The target is a GNAT family N-acetyltransferase from Micrococcaceae.

Target sequence: MTFIVRRARPDEYGNIGQLTLTGFGHLEPGASLPDEERLALLLDAEGRDHQGVLLVAEGTDGGLLGTASIFPHGVPYARQARAGEAELRLLAVLPAARKQGLGAALLAEGAKIAAEWGAERLVLDTGQHNLRSQRLYVRFGFEHRPERDVHREPPKVPLSVFTLDLPHRSGPAAAASRLGAATESRDNAVV

Starting binder sequence: DEDEEEERYLLRLLLLMIRLHRRLLRRYRRLRRAARDADAADGADARRRRRASRHGRRQVQNAFGNIRFVADVLAVARRLIERRRRRRDRDG

Folding the sequences together gives this model.
């Protein structure tokens, strides 16, 4: 299957929110329903792209097939990341597009972005029983960190936390890139 | 049975969507107010005002799109619940 991974455009935010819900299956009969706060998070593509980078996987026909969010440490949507880490959240691939490398491609681009930010690790979590996602993460190179797992009150499922060590980026180029991104404002950009 | 379980699921989904719809409406109203306040702000140059206005309009448009999506899901859930009840009434 041919696809590309790229940053979302602002005119795609509505579609991405809906895609995220479809990819997790939250609105299908028989599925465990998320709470209102989680649904609001899933729909908030603008907030996701504002606090970090919102990625999409785009097929050859221009259709969006998957999405993921990458957050730096310290923003409101990052819940597991510690200092020196970036966090990947809300990875979703449409059911018909699964098992064709889209999940791995989104993880790879997320890891690249995190490394460009200077993060030492990329962190994510998933439900304790979400074995499909956990197999993807382990196959990609993530390691389960049981000491970081999160207990939650039923009906919420406990979270298993996984980390990926990132290659070190050192020297002036990495520092300049982080400073350039942080010091440039949307006021200075046209488009 | 399966019909009762599916109706309970649809009722839970309906209630969840109603709560989400209320939450999105509150956010939309806040964004509308913030956009009006930004448009009325004194002391900003014209370029800064134009950028703030574009950002505010995009925020409002995105919030409205989410409201419409949730309203559509609500309408579907209500229709499916109604159809199941009509079938049950005819069969019972």
């Amino acid at each position: 299957m041919t696809f590309i991974v790229r940053r979302a455009r602002p005119d795609e935010y509505g579609n991405i929110g809906q895609l995220t819900l479809t990819g997790f299956g939250h609105l299908e009969p028989g599925a465990s329903l998320p709470d209102e706060e989680r649904l609001a998070l899933l729909l908030d593509a603008e907030g996701r792209d504002h606090q970090g980078v919102l990625l999409v996987a785009e097929g050859t026909d221009g259709g969006l097939l998957g999405t993921a969010s990458i957050f730096p440490h310290g923003v409101p949507y990052a819940r597991q990341a510690r200092a020196g880490e970036a966090e990947l959240r809300l990875l979703a691939v449409l059911p018909a597009a699964r098992k064709q490398g889209l999940g791995a491609a989104l993880l790879a681009e997320g890891a690249k972005i995190a490394a460009e930010w200077g993060a030492e690790r990329l962190v994510l979590d998933t439900g304790q029983h979400n074995l499909r996602s956990q197999r993807l993460y382990v196959r990609f190179g993530f390691e389960h960190r049981p000491e970081r797992d999160v207990h939650r009150e039923p009906p919420k499922v406990p979270l298993s936390v996984f980390t990926l060590d990132l290659p070190h980026r050192s020297g002036p180029a990495a520092a300049a890139s982080r400073l350039g991104a942080a010091t440039e404002s949307r006021d200075n950009a046209v488009v | 049975d399966e019909d009762e379980e599916e109706e309970r699921y649809l009722l839970r989904l309906l209630l969840l969507m109603i709560r989400l719809h209320r939450r999105l409406l509150r956010r939309y109203r806040r964004l509308r107010r913030a956009a009006r306040d930004a448009d009325a702000a004194d002391g900003a140059d014209a370029r800064r005002r134009r950028r703030a206005s574009r950002h505010g309009r995009r925020q409002v448009q995105n919030a409205f799109g989410n409201i419409r999506f949730v309203a559509d899901v609500l309408a579907v859930a209500r229709r499916l619940i109604e159809r199941r009840r009509r079938r049950r009434d005819r069969d019972g």

Every structure and every change in binding described here is a computed prediction, not a measurement.

## Mutant 1: L13T

The binder with L13T is predicted to be a far weaker hit than the template, meaning the best design so far (here, the starting binder). L13, on the binder's first helix, packs against L33 in a target loop. With threonine there, no reliable binding pose emerges. Threonine is shorter, more polar and less comfortable in a helix, so it probably cannot replace this hydrophobic contact. The mutation is dropped.

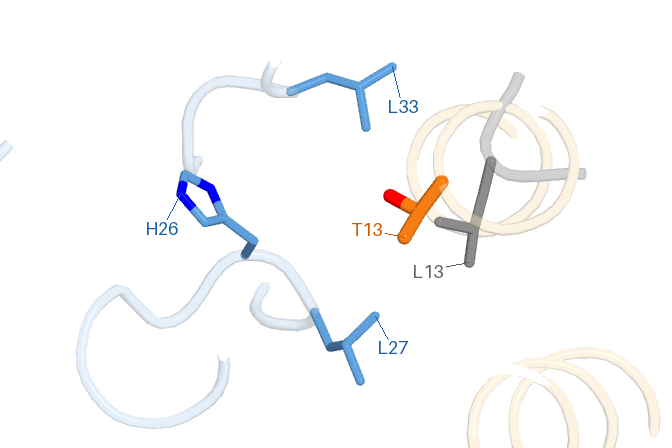
L13T near target H26, L27 and L33, with the old side chain in gray, the new one in orange and target residues in blue. Throughout, dashed lines are the polar contacts of just the one model drawn; the description keeps to bonds found in a majority of the models.

## Mutant 2: D72L

D72L is expected to strengthen the complex with the target. Position 72, on the second helix, makes no lasting contact as either aspartate or leucine, so the benefit appears indirect. Elsewhere, binder E6 comes to rest on target P29, while binder Y9 trades its hydrogen bonds to the backbone of target L27 and E28 for bonds to H26 and stops packing on E28. Leucine favors helices more than aspartate does, which may help, but the contacts do not settle the cause. This mutant becomes the template.

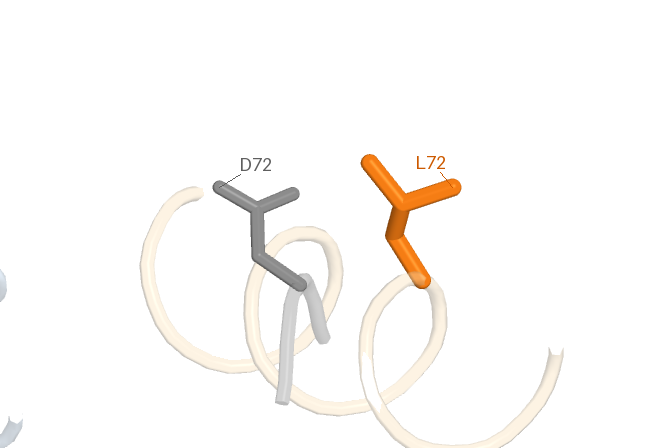
D72L, with the old binder laid onto the new pose and no target residue close enough to draw.

## Mutant 3: M17N and L80W

If the binder is given M17N and L80W, it will likely bind the target better. On the first helix, M17 only grazes target L21, L39 and L43, whereas N17 packs against L39. Position 80, on the second helix, has no stable contact before or after. Binder H55 also switches its hydrogen bond from target E46 to D44, Y9 loses one of its bonds to target H26, and L10 leaves target L27. Neither mutation is tested alone, so the credit cannot be divided. Both join the template.

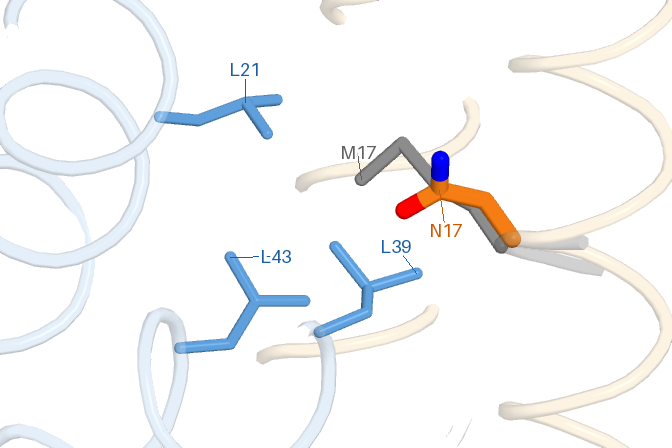
M17N beside target L21, L39 and L43.

## Mutant 4: L16G

L16G pushes predicted binding sharply downward. L16 sits on the first helix and packs against target L33, P34, E36 and L39, where a loop meets a helix. The glycine mutant has no dependable pose. Removing the side chain probably empties this largely hydrophobic patch, and glycine's flexibility may also loosen the binder's helix. The template keeps L16.

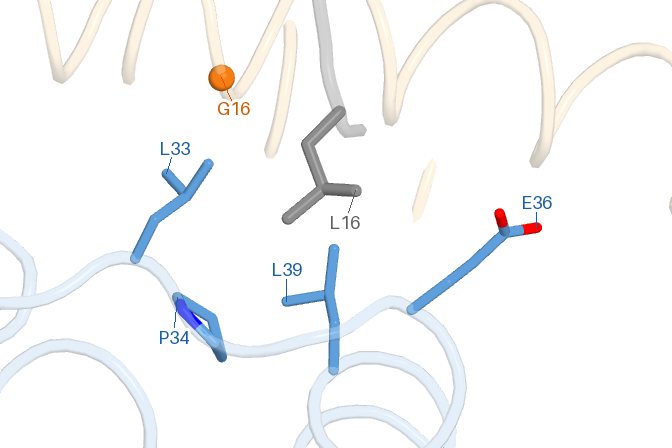
L16G laid onto the earlier design's pose, with target L33, P34, E36 and L39.

## Mutant 5: R58N

The binder with R58N is a stronger predicted hit than the template. R58, on the second helix, packs against target E46 and forms a salt bridge with it, while N58 makes a hydrogen bond to the same residue. Giving up a charge pair can pay off, since exposed salt bridges compete with water and a long arginine loses much freedom when pinned down. The shorter asparagine may engage E46 at a lower cost. R58N is carried forward.

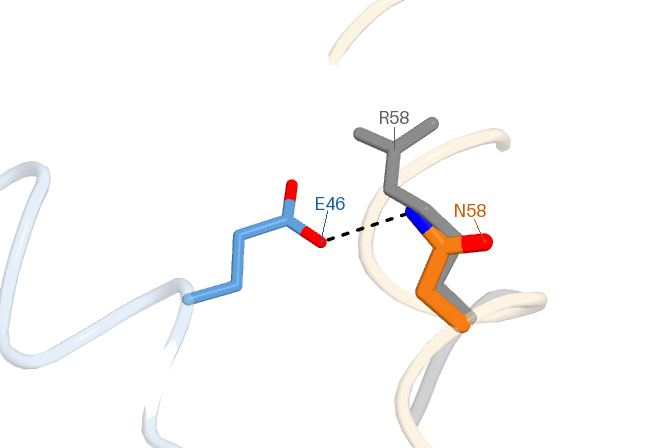
R58N next to target E46.

## Mutant 6: Y9E and F69T

Together, Y9E and F69T are expected to weaken the complex severely. Y9, on the first helix, hydrogen-bonds to the backbone of target H26 and packs against H26, A31 and L33. F69, on the second, rests on target Q18 and L27. The mutant cannot be placed on the target with confidence. Losing an aromatic ring from each helix plausibly strips away too much packing, though this pair does not show which loss matters more. Neither mutation is kept.

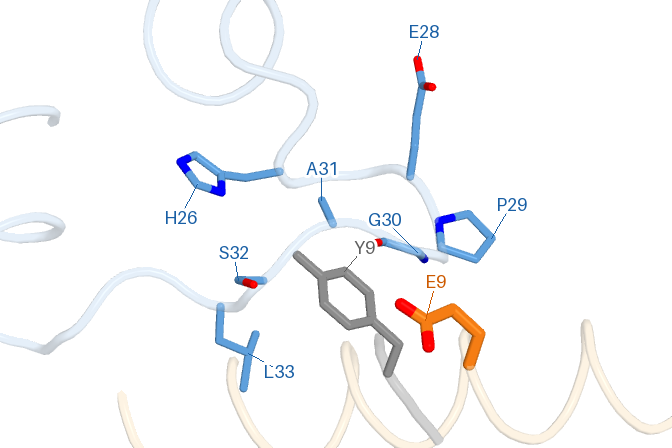
Y9E laid onto the earlier design's pose, with target H26, E28, P29, G30, A31, S32 and L33.

## Mutant 7: Q61G and G65I

Given Q61G and G65I, the binder will likely bind much worse. Both positions lie on the second helix, where Q61 has no persistent contact and G65 just brushes target Q18. No convincing pose is found for the mutant. Isoleucine may crowd a spot where the helix passes close to the target, and a new glycine at 61 may destabilize that helix, but their effects are mixed here. The template is unchanged.

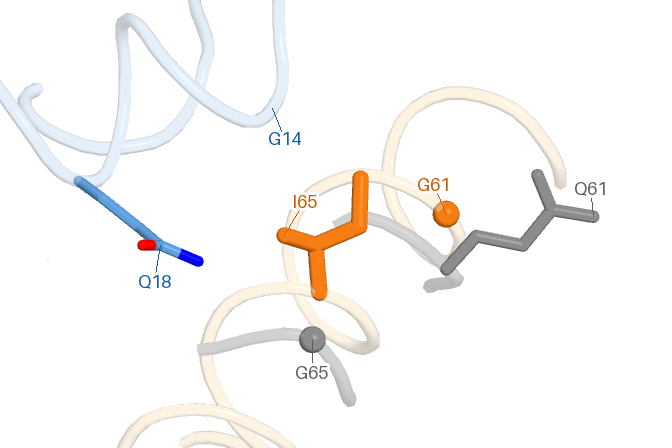
G65I and Q61G with target G14 and Q18.

## Mutant 8: F69W

F69W drives predicted binding steeply down. The packing of F69 against target Q18 and L27 gives way to a complex with no trustworthy pose. Tryptophan is also aromatic, but its double ring is wider and carries a polar NH group, and it may simply not fit the space that phenylalanine fills. F69 stays.

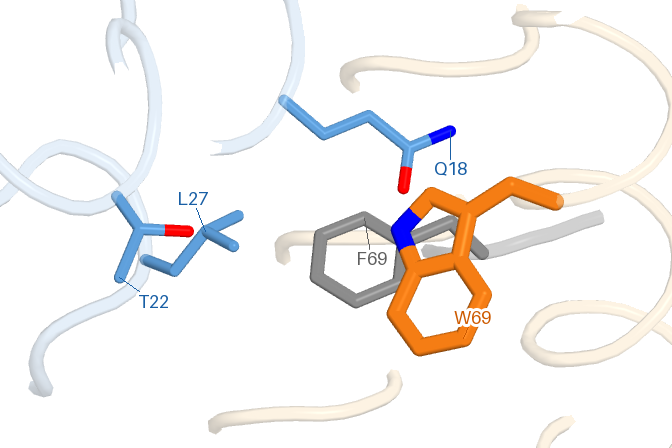
F69W beside target Q18, T22 and L27.

## Mutant 9: L13T

Retried on the current template, the binder with L13T is again a far weaker predicted hit. L13 still packs against target L33, and threonine again leaves the pose uncertain. The mutations gained since the first attempt do not compensate, which suggests that this leucine contact is basic to the way the binder docks. L13 is retained.

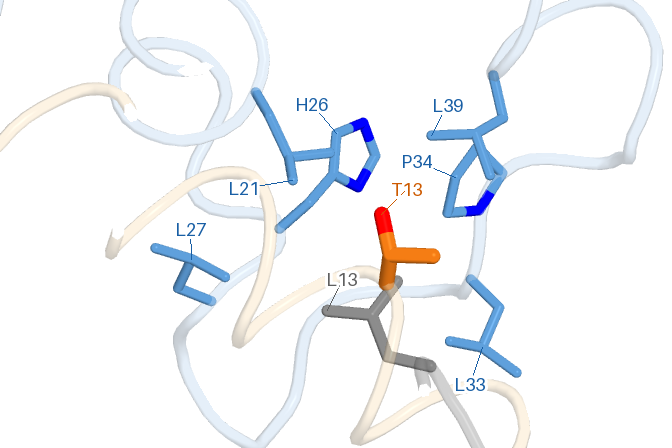
L13T laid onto the earlier design's pose, with target L21, H26, L27, L33, P34 and L39.

## Mutant 10: R12Y

R12Y is expected to weaken the complex greatly. R12, on the first helix, packs against target L33, and the tyrosine mutant yields no reliable pose. A ring might seem a good partner for leucine, but arginine's flexible stem can lie along it while keeping its charged tip in water. A rigid ring may be unable to adapt in this way, and losing positive charge near an acidic stretch of the target could also hurt. The mutation is discarded.

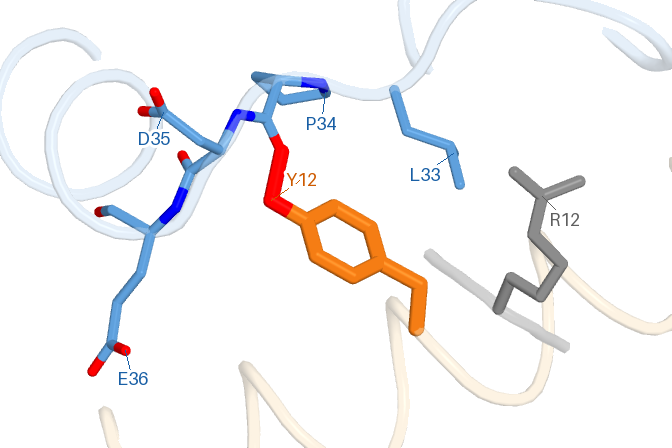
R12Y near target L33, P34, D35 and E36.

## Mutant 11: E6A

With E6A, the binder will likely bind about as well as the template. Near the start of the first helix, both glutamate and alanine pack against target P29, and in the mutant binder Y9 touches P29 too. This contact seems to need only a little nonpolar surface, with no apparent role for the charge. With no clear gain, the template keeps E6.

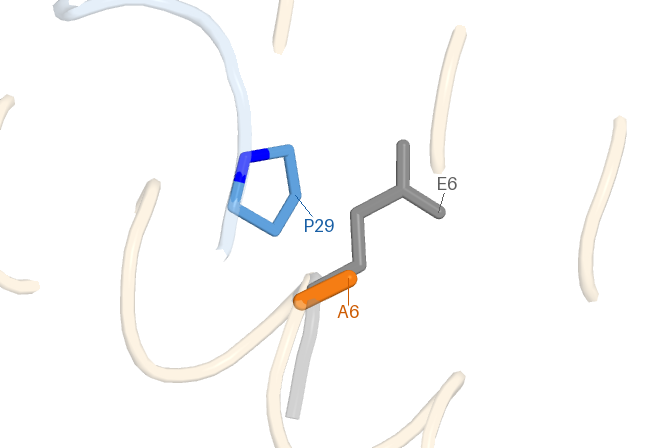
E6A next to target P29.

## Mutant 12: L16G

On the current template, L16G once more pushes predicted binding far down. Here L16 packs against target P34, E36 and L39, and glycine again leaves no credible pose. Seeing the same loss in two backgrounds supports the idea that this leucine anchors the first helix. It remains in place.

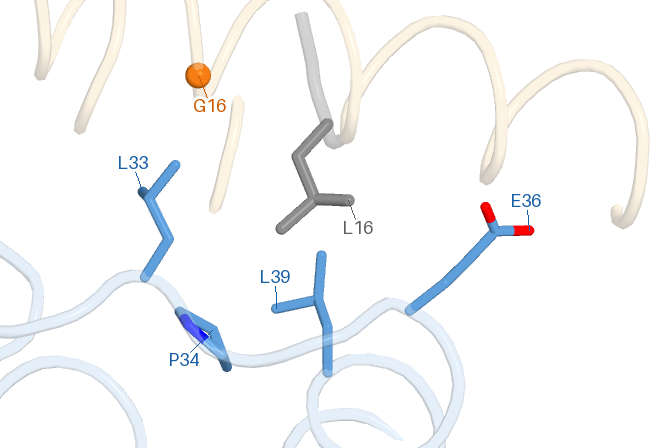
L16G laid onto the earlier design's pose, alongside target L33, P34, E36 and L39.

## Mutant 13: G65I

The binder with G65I alone is predicted to be a much weaker hit than the template. Isoleucine, like glycine, makes only glancing contact with target Q18, but the binder shifts its pose. The likely reading is that a bulky, branched side chain displaces the helix without earning useful packing. G65I is thus enough for a large predicted loss without Q61G, whose own effect remains unknown. G65 is kept.

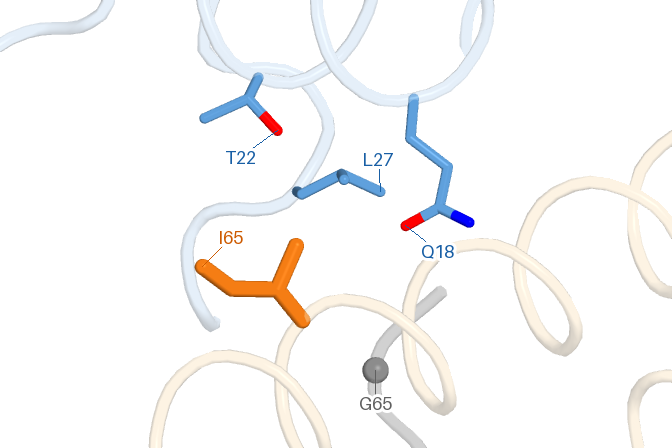
G65I with the old binder laid onto the new pose, near target Q18, T22 and L27.

## Mutant 14: L13T and F69T

Combining L13T and F69T is expected to weaken the complex drastically. The template's L13 packs on target L33, and its F69 on Q18 and L27, but with threonine at both sites the pose cannot be resolved. L13T has a similarly large predicted effect by itself, so this mutant says little about F69T. Neither is adopted.

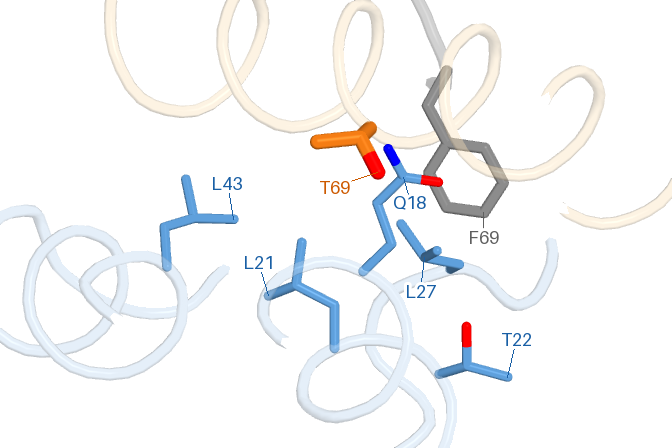
F69T amid target Q18, L21, T22, L27 and L43.

## Mutant 15: R27K and R49A

If the binder is given R27K and R49A, it will likely bind much as before. Position 27 is on the binder's first helix and position 49 on its second, and neither holds a steady contact with the target before or after mutation. A neutral result is consistent with helix-friendly substitutions away from the interface. The template stays as it is.

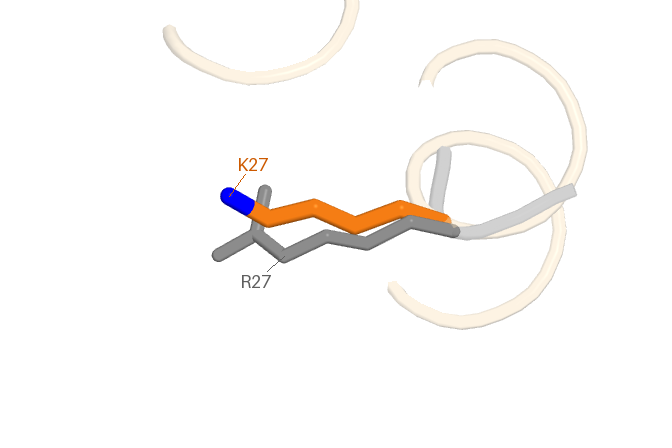
R27K, with no target residue close enough to draw.

## Mutant 16: F69T

By itself, F69T pushes predicted binding downward, though less steeply than F69W. The binder still docks, but T69 only skims target Q18 and loses the phenylalanine's contact with L27. New packing of binder Y9 on target P29 and binder L16 on target D35 does not make up for it. Threonine seems too small for this site, just as tryptophan seems too large. The milder loss also suggests that Y9E adds to the damage in mutant 6. F69 is retained.

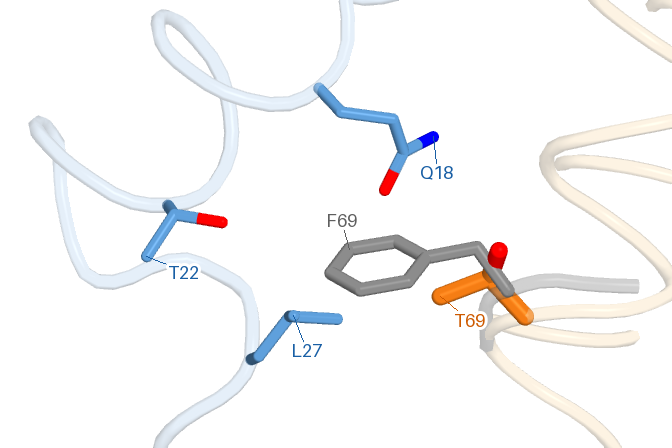
F69T beside target Q18, T22 and L27.

## Mutant 17: G65H and F69W

The binder with G65H and F69W is a far weaker predicted hit than the template. The two positions are a helical turn apart and both face target Q18, which G65 grazes and F69 packs against along with L27. The mutant has no well-defined pose, perhaps because the added bulk crowds this surface. F69W alone is already very damaging in the predictions, so G65H cannot be judged separately. Both are dropped.

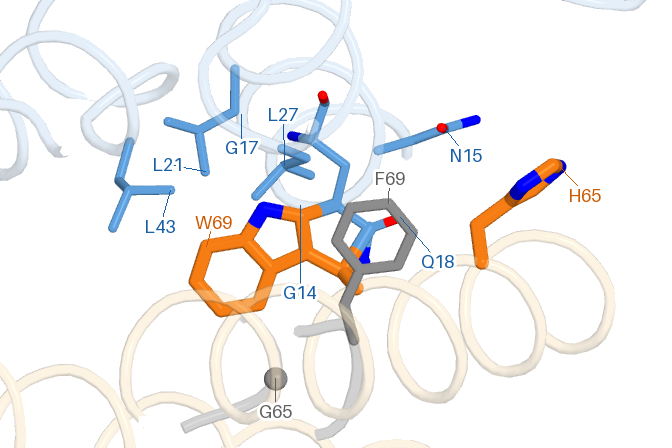
F69W and G65H with target G14, N15, G17, Q18, L21, L27 and L43.

## The final design

The best design overall is mutant 5, which carries M17N, R58N, D72L and L80W. It is predicted to bind far better than the starting binder, and its interface is modelled with confidence.

Final binder sequence: DEDEEEERYLLRLLLLNIRLHRRLLRRYRRLRRAARDADAADGADARRRRRASRHGRNQVQNAFGNIRFVALVLAVARRWIERRRRRRDRDG

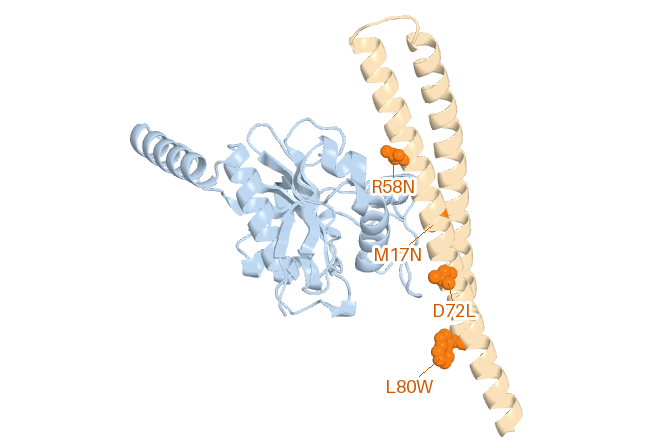
The whole final complex, with the target in pale blue, the binder in pale orange and side chains that differ from the start as orange spheres.

## What the target wants from a binder

The predictions favor a first helix that covers the target's loop from H26 to P34 and the helix that follows. Leucines at binder positions 13 and 16 appear essential, packing on target L33 and on P34, E36 and L39, respectively. Position 12 favors flexible arginine over tyrosine beside L33. Y9 supplies a ring and a hydrogen bond to the backbone of target H26, although it is never mutated alone. Binder N17 and L20 add packing on target L39, while R19 and R23 form salt bridges with target E36. The roles of L20, R19 and R23 rest on modelled contacts only.

On the second helix, the predictions favor phenylalanine at 69, against target Q18 and L27, and glycine at 65, where room seems scarce. Polar side chains suit the acidic patch: binder H55 hydrogen-bonds to target D44, and asparagine at 58 is preferred to arginine opposite target E46. Positions without direct contact can matter too, as D72L shows, whereas positions 6, 27 and 49 tolerate the substitutions tried.

The changes to avoid, by these predictions, are threonine at 13, glycine at 16, a rigid ring at 12, bulk at 65, and a much smaller or larger side chain at 69.